# Nanobody design against a phage VRR-NUC domain protein

Target, a VRR-NUC domain containing protein from an uncultured Caudovirales phage: MTPEGLVKKTIKAMLSHHKVYYTMPLGAGFGVAGVPDFLCCVDGVFLAVEAKAGKGKTTALQDRQLAAIQAAGGHALVIREKNINELEEKLIWIKQNSTALRR

Starting nanobody (residues numbered sequentially along the chain): QVQLVESGGGLVRPGGSLRLSCAASGSTDLIYSMGWYRQAPGKQRELVARITIFGNTTYADSVKGRFTISRDNAKNAVYLQMNSLKPEDTAVYYCNAYRLSPEGSDYWGQGTQVTVSS

Computed backbone of the complex, before any changes:
């Protein structure tokens, strides 16, 4: 398994553990370029997650998509080996604040 | 389910060292973090050290510089090297595994006694 594959596997396990609905869009030439790896609904709140490994960087297209999600009122994270706990912290925070965030 | 087997506790003089070991068996896929907690009589259980599958560590302030956690992902084992032991380190030490599954999050060992006394 690749390093990024292990990061994605861990993200999937974490989302499932916290009962989060998510989808992983396919980029087979039909969708919007730079869409994050995970599109999630966390207690009614939109969260996007982009997975990276090691020194991997987001592309300009990915950066524009993440910024557009945040501008629309959603949340966005870039997750790699060193900050994967940030995902769990964000999920917990969203669930603790979901009523306020949905309004 | 996950079963945790701890070893390495015992009686040691102040300034001494011990190495705790814990091995996980059963449904060990999706174990995200493993670690050690301790509980002294009349006190709440507290985190000592934790390590993720990616090697990220967290230590209680009281043990930083003295204790080192390590993990063997292939064996699903975690180790705690405890150096410069003090009487206040006396406690029952519990192995913990945090599994990312819908069925539960934390699994605990039976505990191993560490006593630091002259």
């Amino acid at each position: 398994m690749t390093p990024e594959g292990l990061v994605k596997k861990t993200i999937k396990a974490m989302l499932s553990h916290h009962k989060v609905y998510y989808t992983m869009p396919l980029g087979a030439g039909f969708g919007v370029a730079g869409v994050p790896d995970f599109l999630c609904c966390v207690d009614g709140v939109f969260l996007a997650v982009e997975a990276k490994a090691g020194k991997g960087k987001t592309t300009a297209l990915q950066d524009r998509q993440l910024a557009a999600i945040q501008a629309a009122g959603g949340h966005a994270l870039v997750i790699r080996e060193k900050n994967i706990n940030e995902l769990e912290e964000k999920l917990i925070w969203i669930k603790q604040n979901s009523t306020a965030l949905r309004r | 389910q996950v079963q945790l087997v701890e070893s390495g506790g015992g009686l040691v003089r102040p300034g001494g060292s011990l190495r705790l070991s814990c091995a996980a068996s059963g449904s060990t896929d999706l174990i995200y973090s493993m670690g050690w907690y301790r509980q002294a009589p009349g006190k709440q259980r507290e985190l000592v050290a934790r390590i993720t599958i990616f090697g990220n560590t967290t230590y209680a302030d009281s043990v930083k510089g003295r204790f080192t956690i390590s993990r063997d992902n292939a064996k699903n084992a975690v180790y705690l090297q405890m150096n410069s032991l003090k009487p206040e380190d006396t406690a029952v030490y519990y192995c913990n595994a945090y599994r990312l599954s819908p069925e539960g999050s934390d699994y605990w060992g039976q505990g191993t006694q560490v006593t630091v006394s002259s």

All structures and outcomes here were computed, not measured, and real binding may differ.

Trial 1. The nanobody mutations p.Phe54Ile + p.Tyr98Phe + p.Gly104Val were predicted to be very harmful, and the starting design remained the current lead. In that design, Phe54 of CDR2 lay against the target's Leu6, Val7, Thr10, Glu81 and Ile84, a largely nonpolar patch suited to a flat ring. In CDR3, Tyr98 hydrogen-bonded to target His17 and Glu88, and Gly104 grazed His17. The variant could not be placed reliably, so the loss of a ring, the loss of a hydroxyl and the added bulk were all possible causes.

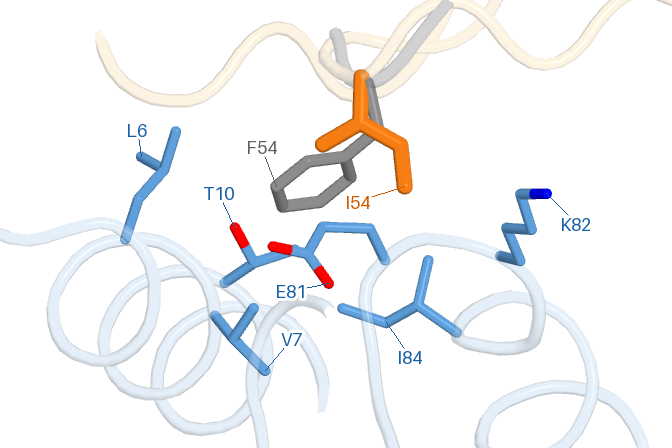
p.Phe54Ile on the earlier pose near target Leu6, Val7, Thr10 and Ile84, with the old side chain gray, the new one orange and target residues blue. Dashes in these pictures mark polar contacts in a single prediction; the description keeps to bonds found in a majority of the models.

Trial 2. With p.Arg99Gln + p.Ser101Gly, both in CDR3, the design scored above the start and became the current lead. Gln99, like the arginine, only brushed target His17. Gly101 kept the serine's backbone hydrogen bond to His17 and added one to the backbone of target Ala13, while Leu30 of CDR1 came to rest on target Lys9 and Ala13. Glycine's flexibility may have let the loop settle closer to this helix, though the mutations were not tested separately.

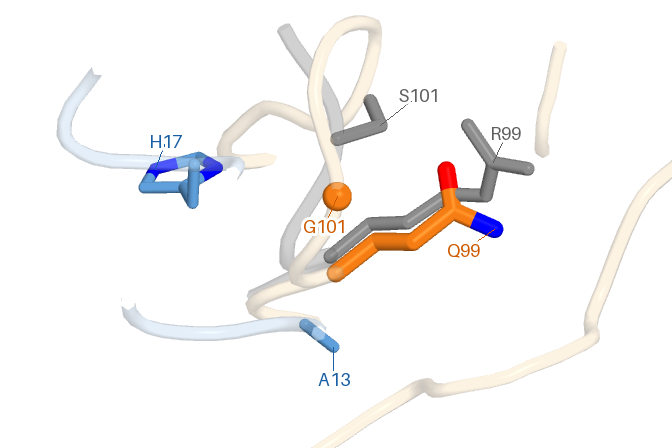
p.Ser101Gly and p.Arg99Gln beside target Ala13 and His17.

Trial 3. The predicted effect of p.Tyr32Leu + p.Asn56Arg + p.Tyr98Leu was strongly negative. Tyr32 of CDR1 had rested on target Thr10, Ile84 and Asn85 and hydrogen-bonded to Asn85, whereas Leu32 made only glancing contact with Thr10, Met14 and Ile84. Leu98 had no stable contact with the target. Arg56 in CDR2 leaned on target Lys82 in place of the asparagine's hydrogen bond to the Glu81 backbone, and the binder's Phe54 lost touch with Ile84. Leucine probably lacked the reach and flat face of either tyrosine.

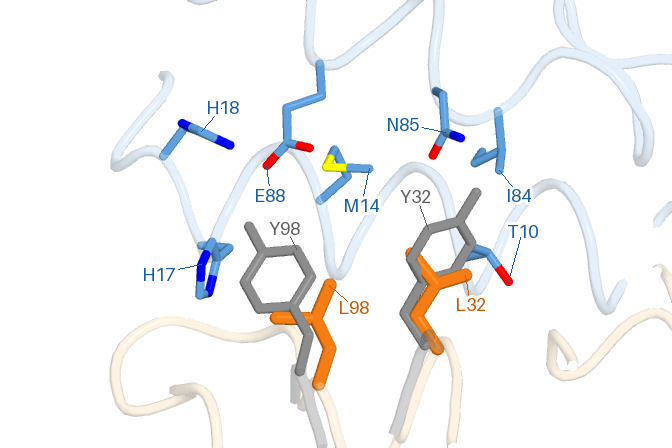
p.Tyr32Leu and p.Tyr98Leu with target Thr10, Met14, His17, Ile84, Asn85 and Glu88.

Trial 4. The pair p.Tyr32Phe + p.Leu100Ile was predicted to be advantageous, and both were carried forward. Phe32 gave up the hydrogen bond to target Asn85 and sat against Thr10, Met14 and Ile84, mostly nonpolar surroundings in which the hydroxyl was apparently dispensable. Ile100 in CDR3 covered target Ala13, Met14 and His17, as the leucine had. The contacts did not show which mutation supplied the gain.

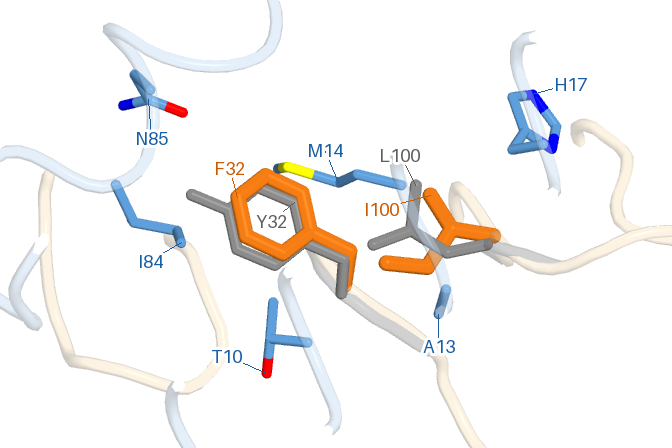
p.Tyr32Phe and p.Leu100Ile among target Thr10, Ala13, Met14, His17 and Ile84.

Trial 5. Two CDR1 mutations, p.Leu30Tyr + p.Phe32Ile, scored far below the current lead. Leu30 had lain on target Lys9 and Ala13, and Phe32 on Thr10, Met14 and Ile84, but the variant had no dependable binding position. Isoleucine may have filled the ring's place poorly, as leucine seemed to in trial 3, or tyrosine may have been too large at position 30.

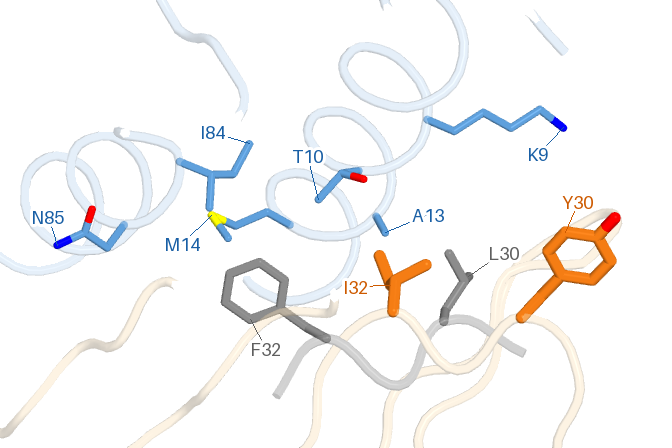
p.Phe32Ile and p.Leu30Tyr near target Lys9, Thr10, Ala13, Met14 and Ile84.

Trial 6. Combining p.Leu30Asp + p.Gln99His was predicted to be highly damaging. No trustworthy complex emerged. Aspartate might seem a good partner for target Lys9, but it removed the nonpolar side chain that had covered that lysine and Ala13. Since Gln99 had hardly met target His17, position 30 was the likelier cause, though this remained an inference.

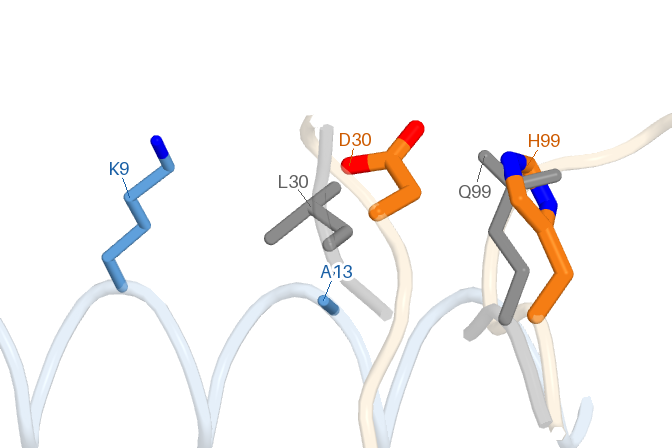
p.Leu30Asp and p.Gln99His overlaid on the earlier pose, with target Lys9 and Ala13.

Trial 7. For p.Phe32Trp + p.Phe54Asn, the predicted effect was negative and large. Both phenylalanines had touched target Thr10 and Ile84, and without them the nanobody's placement became uncertain. Tryptophan was still aromatic but may have been too broad for the space by target Met14. The small, polar asparagine would be expected to cover target Leu6 and Val7 poorly.

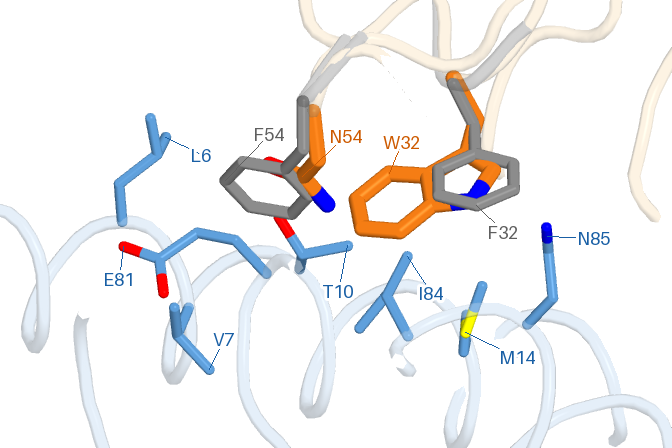
p.Phe54Asn and p.Phe32Trp on the earlier pose, facing target Leu6, Val7, Thr10, Met14 and Ile84.

Trial 8. The variant p.Tyr98Phe + p.Ile100Leu scored well below the current lead. Phe98 still lay against target His17 but lost the hydrogen bonds to His17 and Glu88, along with its packing against Glu88. Leu100 touched the same target residues as Ile100, although the binder's Gly101 lost its backbone bond to Ala13. Because earlier leads had carried Leu100, the missing hydroxyl at position 98 was the more plausible explanation.

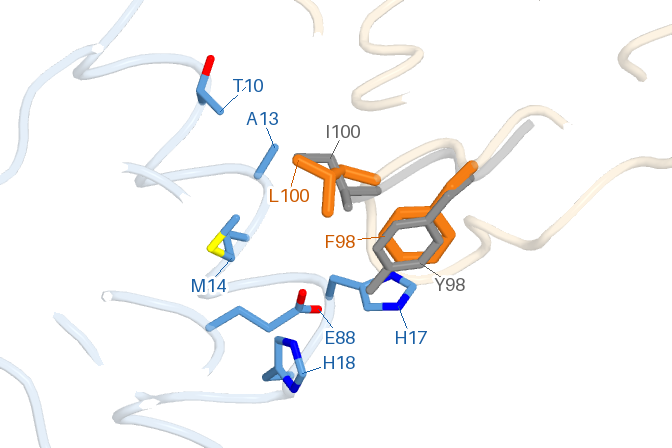
p.Ile100Leu and p.Tyr98Phe beside target Ala13, Met14, His17 and Glu88.

Trial 9. Together, p.Thr52Leu + p.Gln99Tyr + p.Ser105Gly were predicted to be helpful and gave a new current lead. In CDR2, Thr52 had scarcely reached target Asn85, whereas the longer Leu52 settled against it. Tyr99 and Gly105 stayed at the fringe of target His17, like their predecessors. The design advanced even though the binder's Gly101 lost its hydrogen bonds to Ala13 and His17. The added packing at Asn85 may have compensated, but no single mutation could be credited.

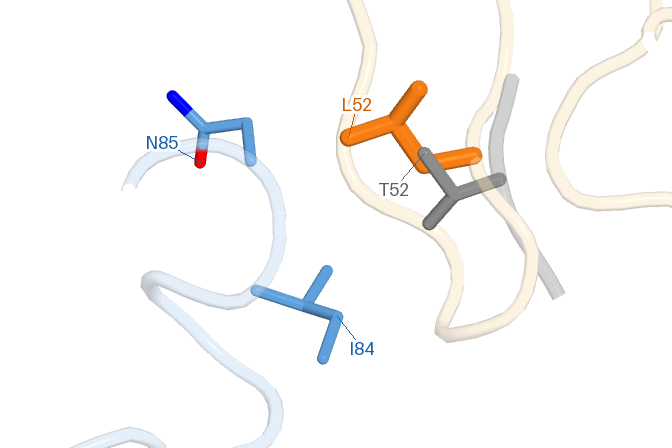
p.Thr52Leu next to target Ile84 and Asn85.

Trial 10. Introducing p.Ile53Ser + p.Tyr98Lys was predicted to be severely harmful. Ile53 of CDR2 had only skimmed target Thr10, while Tyr98 had bridged His17 and Glu88. Lysine could in principle pair with the glutamate, yet the variant found no convincing position on the target. A flexible, charged chain was probably a poor substitute for a ring with a hydroxyl, and Ser53 may also have unsettled its own loop.

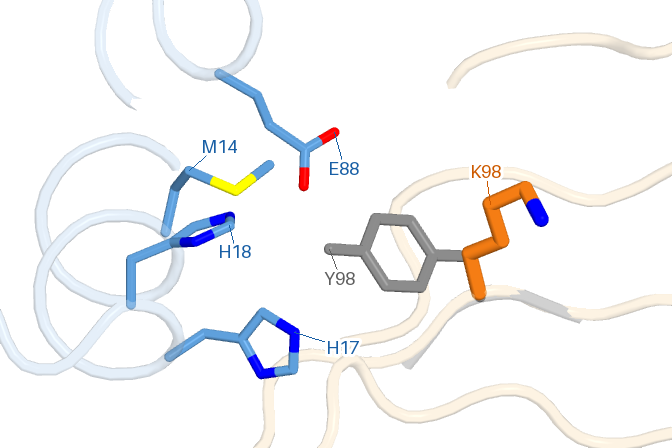
p.Tyr98Lys superimposed on the earlier pose, with target Met14, His17, His18 and Glu88.

Trial 11. The mutations p.Phe32Gln + p.Phe54Val had a strongly negative predicted effect, leaving the complex poorly defined. Glutamine put a polar group where a ring had met target Met14 and Ile84. Valine was nonpolar but likely too short to span the surface from target Leu6 to Ile84. As in trial 7, both rings changed at once, so their contributions could not be separated.

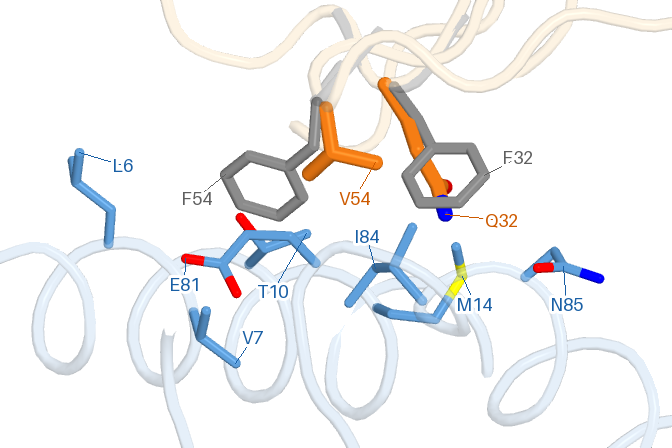
p.Phe54Val and p.Phe32Gln on the earlier pose, near target Leu6, Val7, Thr10, Met14 and Ile84.

Trial 12. A design with p.Asn56Val + p.Ile100Trp scored far below the current lead and could not be positioned with confidence. By this stage Asn56 hydrogen-bonded to the backbone of target Lys82, which a valine side chain cannot do. Tryptophan may also have crowded the helix surface at target Ala13, Met14 and His17, where the smaller leucine and isoleucine had both fitted.

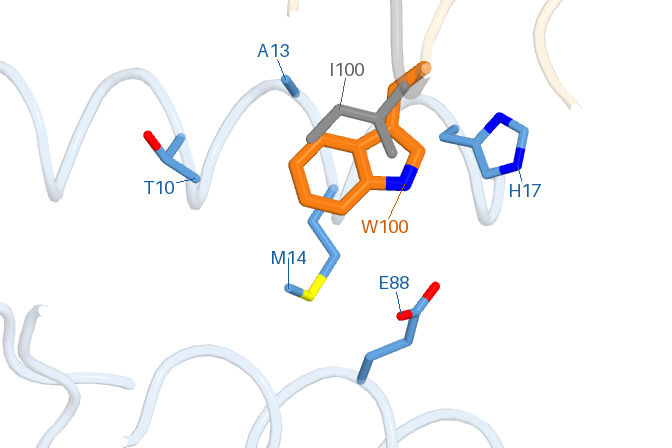
p.Ile100Trp with target Thr10, Ala13, Met14, His17 and Glu88.

Trial 13. The combination p.Ile53Gln + p.Gly104Ile was predicted to be very damaging. The original residues had only marginal contacts, with target Thr10 and His17 respectively, so lost contacts did little to explain why the variant lacked a reliable placement. The cause may have lain in the nanobody's loops, since glycine permits backbone shapes that isoleucine resists.

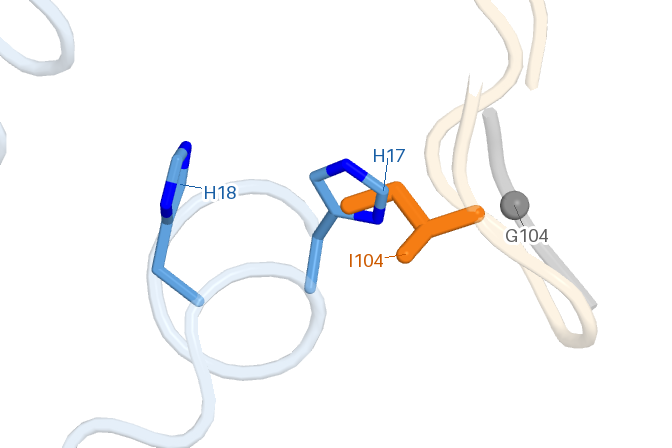
p.Gly104Ile laid over the earlier pose beside target His17 and His18.

Trial 14. With p.Asp29Glu + p.Gly104Leu, the predicted effect was sharply negative, and the binding position was unresolved. Asp29 of CDR1 had formed a salt bridge with target Lys9, and glutamate kept the charge while lengthening the side chain. That could have spoiled the geometry. However, Gly104, at the edge of target His17, had also been replaced in trials 1 and 13, which made it a reasonable suspect.

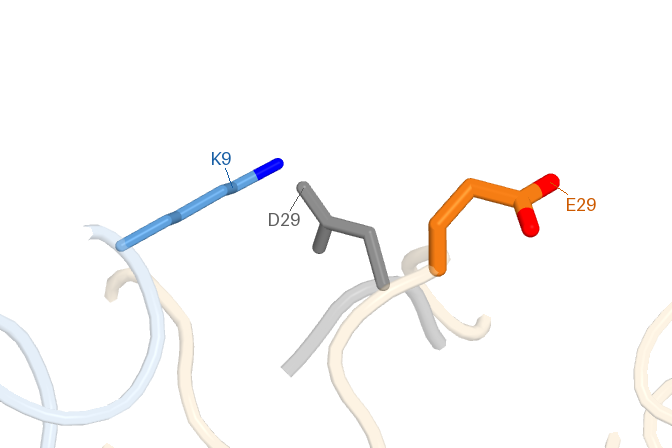
p.Asp29Glu on the earlier pose, next to target Lys9.

Trial 15. The exchange p.Phe54Tyr + p.Tyr98Val was predicted to be highly harmful, with no credible arrangement of the complex. Valine could not reproduce the hydrogen bonds of Tyr98 to target His17 and Glu88, which might alone have accounted for the result. Tyr54 kept a ring but brought a hydroxyl to the largely nonpolar patch around target Leu6, Val7 and Ile84.

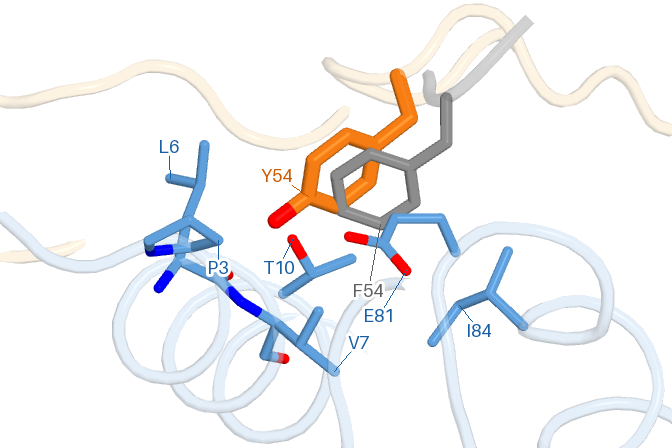
p.Phe54Tyr among target Pro3, Leu6, Val7, Thr10, Glu81 and Ile84.

Trial 16. The set p.Leu52Ile + p.Phe54Tyr + p.Gly104Phe scored a long way below the current lead, and its placement was uncertain. Isoleucine branches closer to the backbone than leucine and may have fitted less well against target Asn85. Tyr54 again added a hydroxyl near target Leu6 and Val7, and Phe104 added bulk near His17. Any of these could have been responsible.

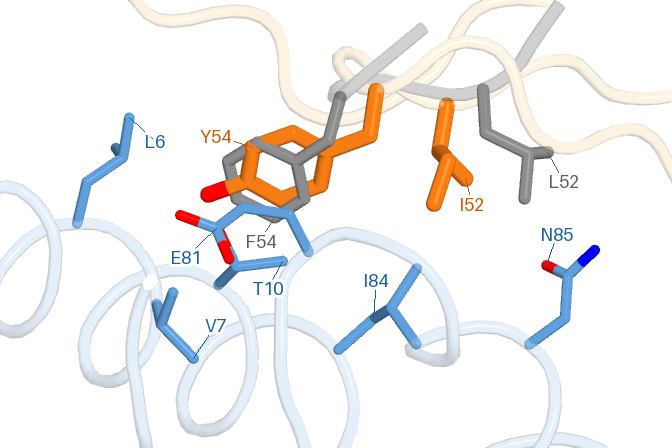
p.Phe54Tyr and p.Leu52Ile with target Leu6, Val7, Thr10, Glu81, Ile84 and Asn85.

The best design was the one from trial 9, which scored far above the start and had a confidently predicted interface. It differed from the start by p.Tyr32Phe + p.Thr52Leu + p.Arg99Tyr + p.Leu100Ile + p.Ser101Gly + p.Ser105Gly.

Final sequence: QVQLVESGGGLVRPGGSLRLSCAASGSTDLIFSMGWYRQAPGKQRELVARILIFGNTTYADSVKGRFTISRDNAKNAVYLQMNSLKPEDTAVYYCNAYYIGPEGGDYWGQGTQVTVSS

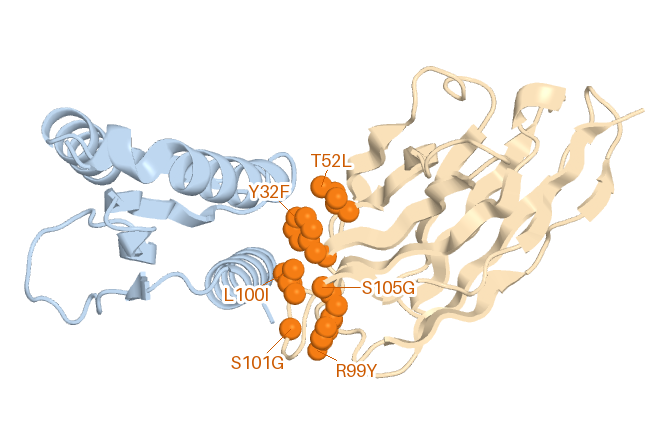
The whole final complex, with the target pale blue, the nanobody pale orange and side chains that differ from the start as orange spheres.

The predictions favored a binder that covered the target's helical face from Leu6 to His17 and the neighboring stretch from Glu81 to Glu88. At the center, they favored Phe32 against target Thr10, Met14 and Ile84, Phe54 against the patch around Leu6 and Val7, and Tyr98 with its hydroxyl available to His17 and Glu88. Around these rings, medium-sized aliphatic side chains did well: Leu30 on target Lys9 and Ala13, Leu52 on Asn85, and Ile100 on Ala13, Met14 and His17. The binder's Asp29 supplied a charge partner for Lys9, and Asn56 a hydrogen bond to the target loop's backbone.

The predictions argued against replacing Phe54 or Tyr98, even with close relatives, and against anything tried at position 32 other than phenylalanine or tyrosine. They also disfavored variants with a charged or aromatic residue at 30, a polar one at 53, tryptophan at 100, or a larger residue in place of Gly104. Because every trial combined mutations, these preferences were inferred from recurring patterns and contacts, and none was tested alone.